Mutating a nanobody against a DUF962 domain-containing protein

The target is a DUF962 domain-containing protein from the Cyanobacteriota/Melainabacteria group.

Target sequence: MDSIASEETQVSARDNLVQHLRYYKSKHRSRGCKITHMIGIPMIVLAWLSLPFSRKAFFQLHTGGWILQFIGHFVFEHNKPVILEVRDPKTVVSALIFVCEEWRRLLNGEDL

Starting nanobody, numbered sequentially like the target: QVQLVESGGGLVQPGGSLRLSCAASGIDLSYYDAGWYRQAPGKQRELVARSREDGYIKYADSVKGRFTISRDNDKSTVYLQMNSLKPEDTAVYYCNILDTTLGLIGDTESWGQGTQVTVSS

A model of the two together, with the target as the first chain:
């Protein structure tokens, strides 16, 4: 009984992430929005990695990364950033998965 | 569980045409990459055509201009129109359905059983 319940719980959690990621992807369709996120999200990751060594680097990278993402949404996609529409920790995971997949596509010579 | 049913294979003369179909029951195909691969005896399976869920299409160089992949998401079916067939196109053709939503942490892939295409004079 426990193994059946554990299996259903794992499938539901995976399905919830898949659903959130599909929603996330639907809000990042334009090439400009994709490119700004492909640069901006790594800048935010680097900002957090830089924090123990330099607060100035953290601030510059973190601010710049968010500005790029907002440009992607307001200038290219004409929508609101997902983080402003929903408060869901799966958004962070979705953003990381999304950027990794778009970089993989670009590096394999595929259209964004 | 995705169920893939391929059809449309057979024996055809060089220069002829065939249309392969792959019915992918149990899914909304609009969220999936769909493609055709082929494997000739003694060779590795190779990509023939892939239709990404967002409309991007990639063909193998050897089939460009002769083969056309298409999909009907309402019928959850992917097609491969094969024109100007050559003896080197002889292979078992496999339908492939791929969910890349989770990317590196969890692609889900399904394969059909294959349909034989033979091009012989």
């Amino acid at each position: 009984m426990d193994s059946i319940a554990s299996e259903e719980t794992q499938v539901s959690a995976r399905d919830n992430l898949v659903q959130h990621l599909r929603y996330y992807k639907s809000k990042h369709r334009s090439r400009g929005c994709k490119i700004t996120h492909m640069i901006g999200i790594p800048m935010i990751v680097l900002a957090w990695l830089s924090l123990p060594f330099s607060r100035k680097a953290f601030f510059q990278l973190h601010t710049g990364g968010w500005i790029l993402q907002f440009i992607g949404h307001f200038v290219f996609e004409h929508n609101k950033p997902v983080i402003l529409e929903v408060r869901d920790p799966k958004t962070v995971v979705s953003a990381l998965i999304f950027v990794c997949e778009e970089w993989r596509r670009l590096l394999n010579g595929e259209d964004l | 569980q995705v169920q893939l049913v391929e059809s449309g294979g057979g024996l055809v003369q060089p220069g002829g045409s065939l249309r392969l179909s792959c019915a992918a029951s149990g899914i909304d195909l609009s969220y999936y990459d769909a493609g055709w691969y082929r494997q000739a005896p003694g060779k590795q399976r190779e990509l023939v055509a892939r239709s990404r869920e967002d409309g991007y299409i990639k063909y193998a160089d050897s089939v460009k201009g002769r083969f056309t992949i298409s999909r009907d998401n309402d019928k959850s079916t992917v097609y491969l129109q094969m024109n100007s067939l050559k003896p080197e196109d002889t292979a078992v053709y496999y339908c492939n359905i791929l969910d890349t939503t989770l990317g590196l942490i969890g692609d889900t892939e399904s394969w059909g059983q294959g349909t034989q295409v033979t091009v012989s004079s």

All structures and binding outcomes here are computed predictions, untested by experiment.

1. The first candidate is S30A+T101L+I105F. In the starting binder, the first incumbent, S30 has no stable contact, T101 rests against target V18 and L21, and I105 meets target I97. The candidate is predicted to bind more weakly. It cannot be placed reliably on the target, so contacts offer no explanation, though the two larger CDR3 side chains may crowd the site.

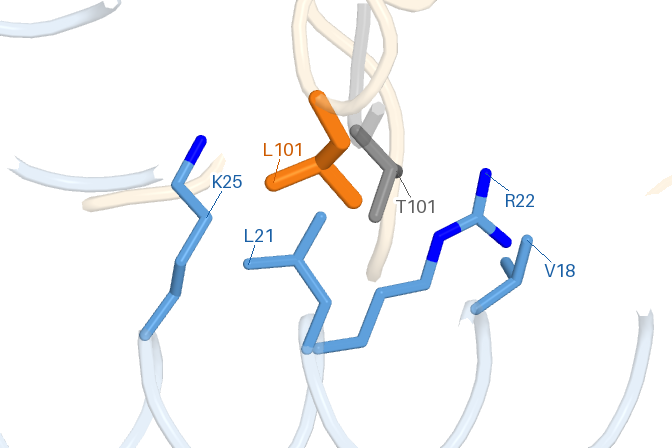
T101L near target V18, L21, R22 and K25, with the old side chain gray, the new one orange and target residues blue. These views use one predicted model apiece and draw its polar contacts as dashes; the text counts only contacts that most of the models share.

2. Next comes L102F+G103E+I105T. Binder L102 lies against target R14, L17 and V18, G103 grazes target I97 and E101, and I105 touches I97. The result is a large predicted loss, with no dependable model of the complex. Glutamate near target E101 might be repelled, but its effect is not isolated.

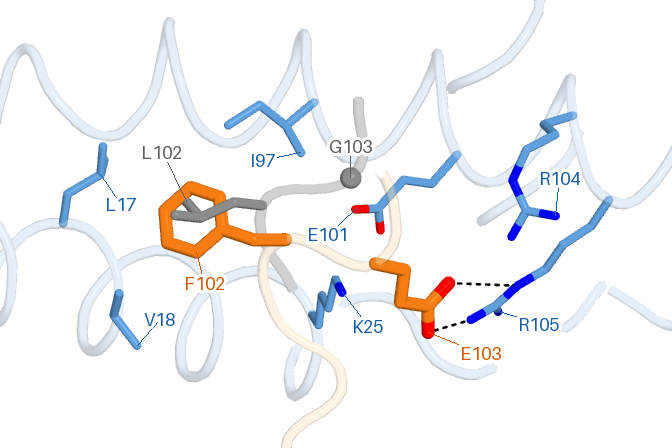
L102F and G103E with target L17, V18, I97, E101 and R104.

3. Y31R+L104K+G106D introduces three charges. Binder Y31 leans on target R22, L104 brushes target R104, and the G106 backbone hydrogen-bonds to target R14. Predicted binding is much weaker, and the binder's position becomes uncertain. Both new positive charges replace residues beside target arginines, making repulsion plausible.

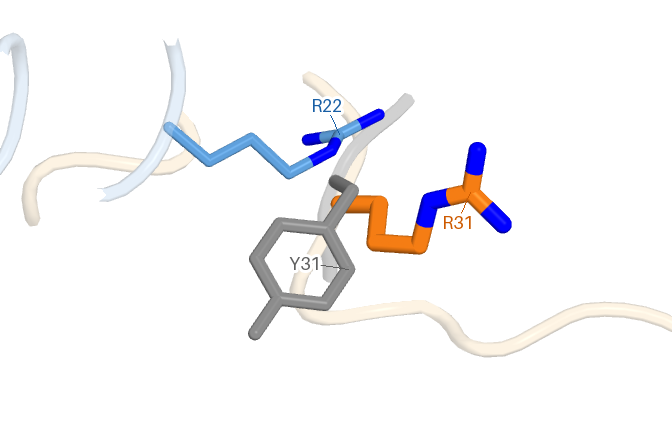
Y31R beside target R22.

4. Y31W+G103E+D107L alters the binder's tyrosine at target R22, its glycine near target I97 and E101, and an aspartate without a steady partner. This gives a predicted loss and no trustworthy binding geometry. G103E recurs from candidate 2, again in company, so suspicion of it remains an inference.

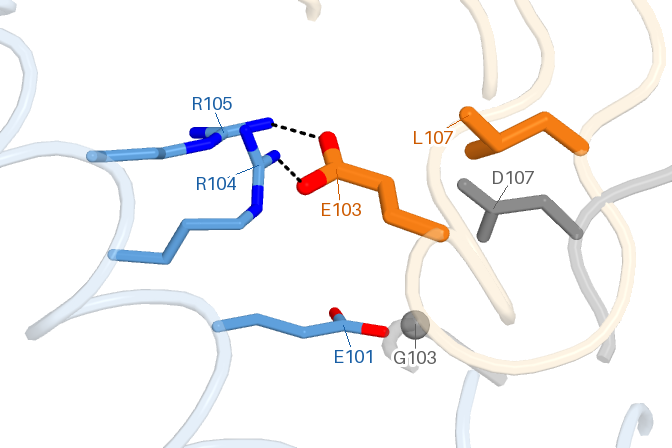
G103E and D107L with target E101, R104 and R105.

5. In E53Y+Y56R+L102F, the outgoing E53 forms a salt bridge with target R105, Y56 contacts target E110 and D111, and L102 contacts target R14, L17 and V18. The candidate is predicted to bind more tightly and becomes the incumbent. The binder shifts, giving up the salt bridges of its R50 and R52 to target E110. Y53 lies along target K25 and makes a backbone hydrogen bond to target R29. R56 bonds to the backbone of target R29 and L112, despite nearby positive charges on target R31 and K34, while F102 covers target V18 and L21. Binder Y32 and T100 gain hydrogen bonds to target R22 and K25, respectively. The benefit probably comes from this rearrangement as a whole.

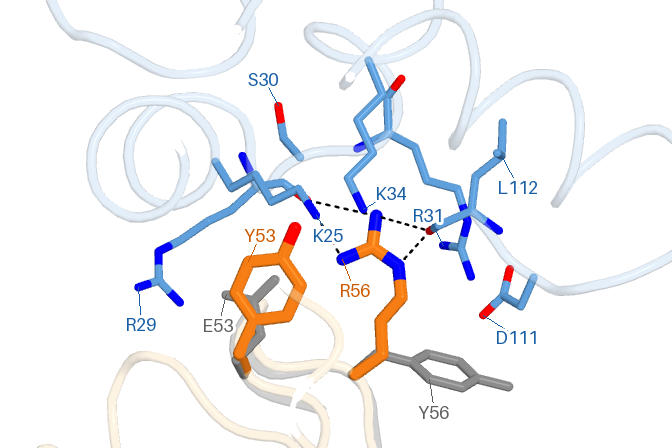
Y56R and E53Y, with the binders superimposed, near target K25, R29, R31, K34 and L112.

6. Y31L+D99K changes two binder residues that meet target R22, Y31 by packing and D99 through a salt bridge. A large predicted loss follows, without a reliable docking arrangement. Reversing the charge at 99 probably turns attraction into repulsion.

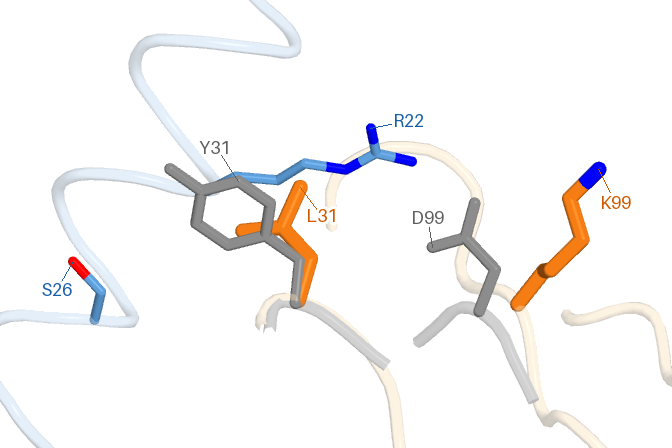
Y31L and D99K, overlaid on the earlier pose, with target R22 and S26.

7. Y31L+Y53D+L104F replaces Y31 at target R22, Y53 at target K25 and R29, and L104 against target C100, E101 and R104. This candidate is predicted to bind much more weakly. L31 still touches R22, and D53 forms salt bridges with target K25 and R105. However, F104 finds no lasting contact, and binder T100 and T101 lose their hydrogen bonds to K25 and R22. New charge pairs apparently cannot compensate for a loosened CDR3.

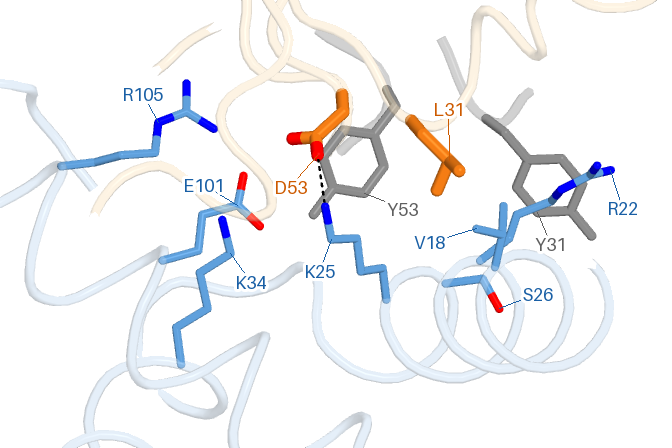
Y53D and Y31L with target R22, K25, S26 and R105.

8. S30D+Y32F acts on CDR1, where S30 only skims target R29 and Y32 hydrogen-bonds to target R22. The pair brings a predicted gain and is carried into the incumbent. D30 forms a salt bridge and a backbone hydrogen bond with R29, while F32 lies against R22. The binder's G103 backbone also gains a bond to target R104. An acid suits the arginine, and a ring seems sufficient at 32, though neither mutation is tested alone.

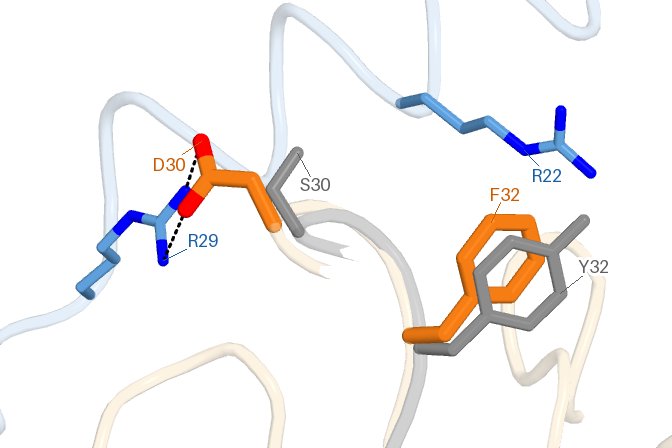
S30D and Y32F with target R22 and R29.

9. D30L+F32Y+G103P revisits D30 at target R29 and F32 at target R22, along with G103, whose backbone bonds to target E101 and R104. Binding is predicted to be far weaker. L30 keeps the backbone bond but cannot form a salt bridge, and Y32 regains its hydrogen bond. P103 merely touches E101. Proline is rigid and lacks a backbone NH, which may explain the missing bonds there.

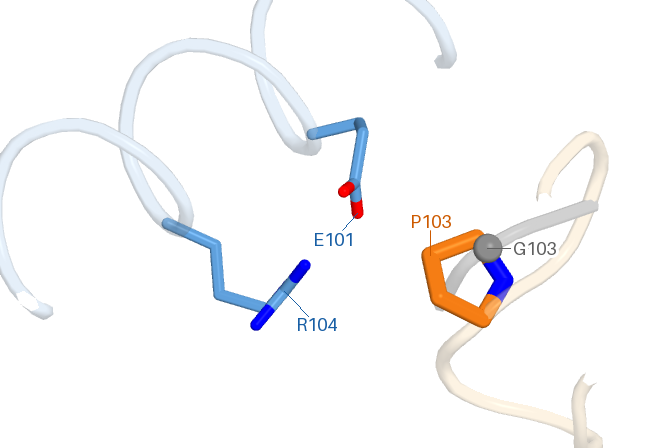
G103P beside target E101 and R104.

10. The next candidate is F32M+D54R+L104Y. Binder F32 contacts target R22, D54 touches target R29 and pairs with target K34, and L104 sits against target C100, E101 and R104. The predicted loss is large, and no bound arrangement is convincing. Arginine at 54 would face positive neighbors, one likely cause.

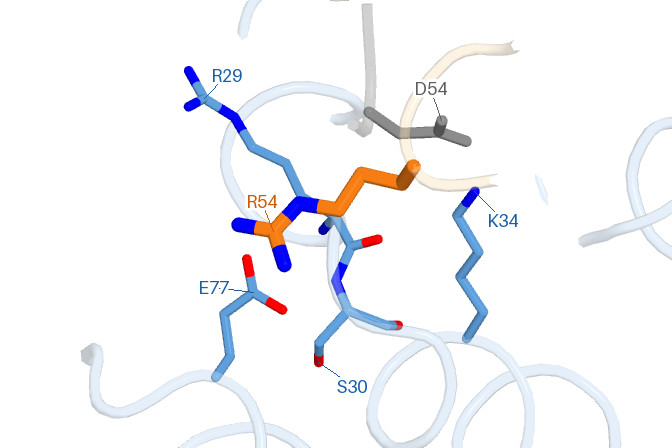
D54R with target R29, S30, K34 and E77.

11. Y53I+D54S changes adjacent CDR2 residues: Y53, which meets target K25 and R29, and D54, which meets target R29 and K34. The candidate is predicted to bind much more weakly. I53 retains the backbone bond to R29 and S54 still touches it, but the K25 packing and K34 salt bridge disappear. Those side-chain interactions probably matter, individually or together.

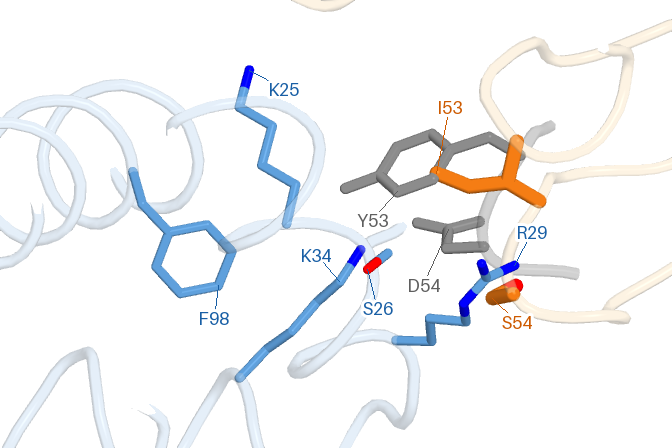
Y53I and D54S with target K25, S26, R29 and K34.

12. R52D+Y53D+G103L replaces R52, which bonds to the target D111 backbone and lies near positive target K34 and R105. It also removes Y53 from target K25 and R29 and alters G103, bonded to target E101 and R104. The outcome is a large predicted loss, with the binder's placement unresolved. Adding acids near basic residues is evidently no guarantee, and lost packing or bulk at 103 could be responsible.

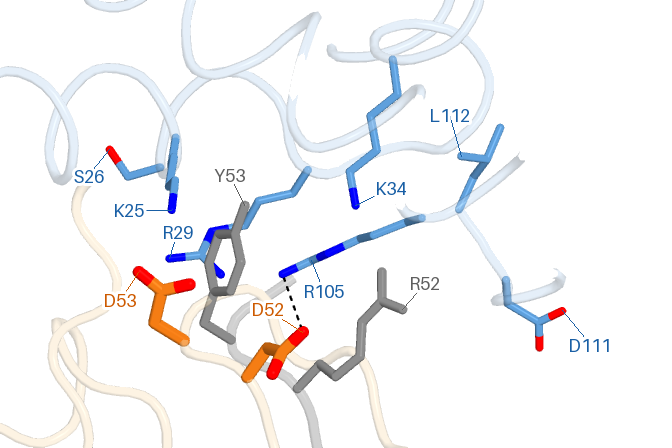
R52D and Y53D with target K25, R29, K34, R105 and D111.

13. In Y31A+R56K+D99Q, the outgoing Y31 touches target R22 and S26, R56 bonds to the backbone of target R29 and L112, and D99 pairs with R22. Predicted binding falls sharply. The binder moves: A31 still reaches R22, K56 keeps the L112 bond but loses the R29 bond, and Q99 makes only glancing contacts. Binder T100 and T101 lose hydrogen bonds too, suggesting that the D99 salt bridge may help position CDR3.

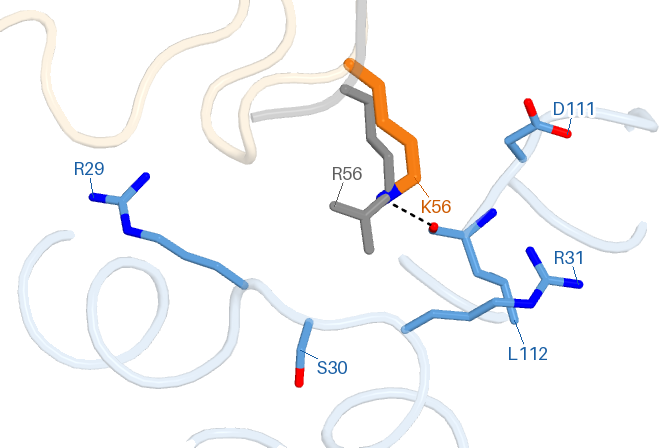
R56K with target R29, R31, D111 and L112.

14. D99P+T100S+G103L stays within CDR3. D99 pairs with target R22, the T100 backbone bonds to target K25, and the G103 backbone bonds to target E101 and R104. This candidate is predicted to bind far more weakly and cannot be positioned with confidence. Proline removes the acid and may also distort the loop.

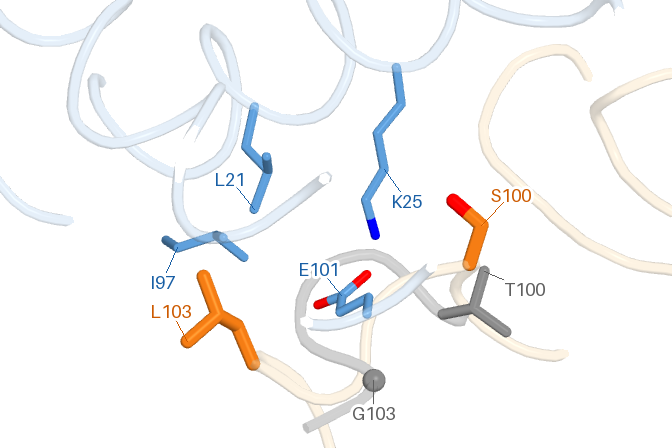
G103L and T100S, overlaid on the earlier pose, with target L21, K25, I97 and E101.

15. R52G+Y53D+R56L alters CDR2, where R52 contacts target R105 and D111, Y53 contacts target K25 and R29, and R56 contacts target R29, R31 and L112. A large predicted loss results, without a credible complex to inspect. Y53D has now appeared in three losing candidates, which suggests, without proving, that the ring is useful.

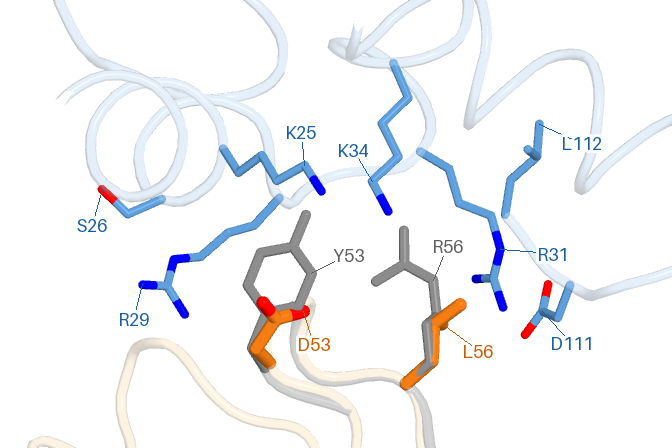
R56L and Y53D, overlaid on the earlier pose, with target K25, R29, R31 and L112.

16. R56S+D99W+L104Y exchanges R56 at target R29, R31 and L112, D99 at target R22, and L104 at target C100, E101 and R104. Much weaker binding is predicted, and the geometry is indeterminate. Losing the salt bridge while adding two bulky rings may disrupt the fit of CDR3.

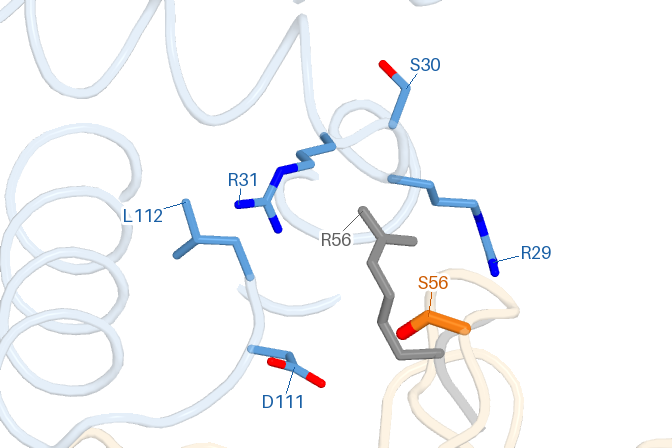
R56S with target R29, R31, D111 and L112.

17. R52P+D99A removes R52, which touches target R105 and bonds to target D111, and D99, the partner of target R22. The predicted loss is again large, with no reliable placement. Neither new side chain can make the old polar interactions, and proline may strain CDR2.

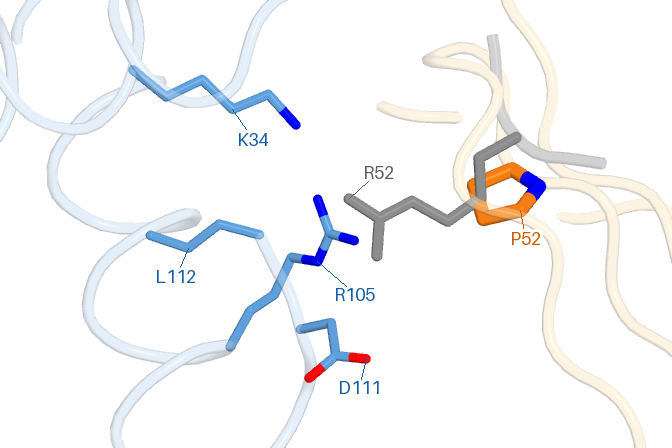
R52P with target K34, R105, D111 and L112.

18. In R56L+G103S+I105T, the outgoing R56 bonds to target R29 and L112 near positive target R31 and K34. The G103 backbone bonds to target E101 and R104, and I105 now has no regular contact. The candidate is predicted to bind more tightly and replaces the incumbent. L56 rests against target D111, giving up hydrogen bonds but removing a like charge. S103 preserves the backbone bonds and adds a side-chain bond to R104, while T105 hydrogen-bonds to target R14. Small hydroxyl groups appear to suit these arginines, although credit belongs to the combination.

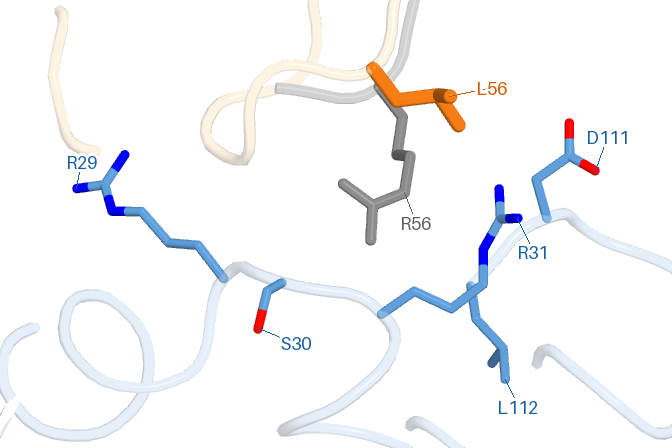
R56L with target R29, R31, D111 and L112.

Candidate 18 is the best design overall, with a confidently modelled interface and far tighter predicted binding than the start. It carries S30D+Y32F+E53Y+Y56L+L102F+G103S+I105T.

Final sequence: QVQLVESGGGLVQPGGSLRLSCAASGIDLDYFDAGWYRQAPGKQRELVARSRYDGLIKYADSVKGRFTISRDNDKSTVYLQMNSLKPEDTAVYYCNILDTTFSLTGDTESWGQGTQVTVSS

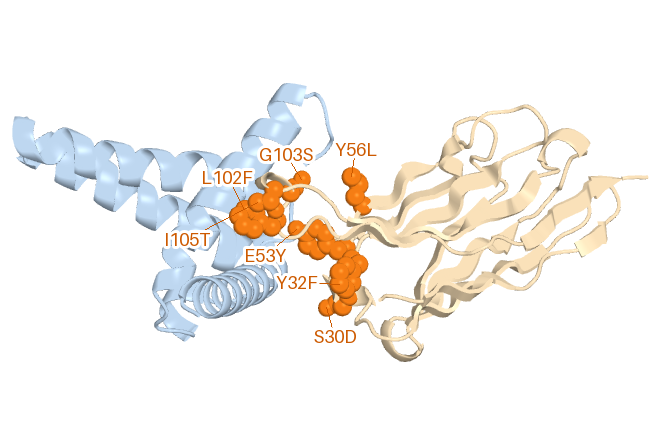
The whole final complex, with the target pale blue, the binder pale orange and side chains that differ from the start as orange spheres.

Against this largely basic site, the predictions favor precisely placed acids: binder D30 for target R29, D54 for target K34, and D99 for target R22. Every candidate replacing D99 shows a large predicted loss, although each carries other mutations. Aromatic rings supply packing, with binder Y31 and F32 against target R22, Y53 along target K25 and R29, and F102 on the hydrophobic target residues L21 and I97.

In CDR3, the models favor small polar side chains: T100 and T101 bonding around target K25 and R22, S103 at target E101 and R104, and T105 at target R14. Leucine suits binder position 104, beside target E101. In CDR2, R52 bonds to the backbone of target D111 and L112, and position 56 accepts leucine.

The predictions discourage positive charges at binder positions 31, 54, 99 and 104, an acid in place of Y53, rings at 104, and glutamate, leucine or proline at 103. These preferences are inferred from combinations, and context matters: L102F, R56L and I105T each appear in both a predicted loss and a predicted gain.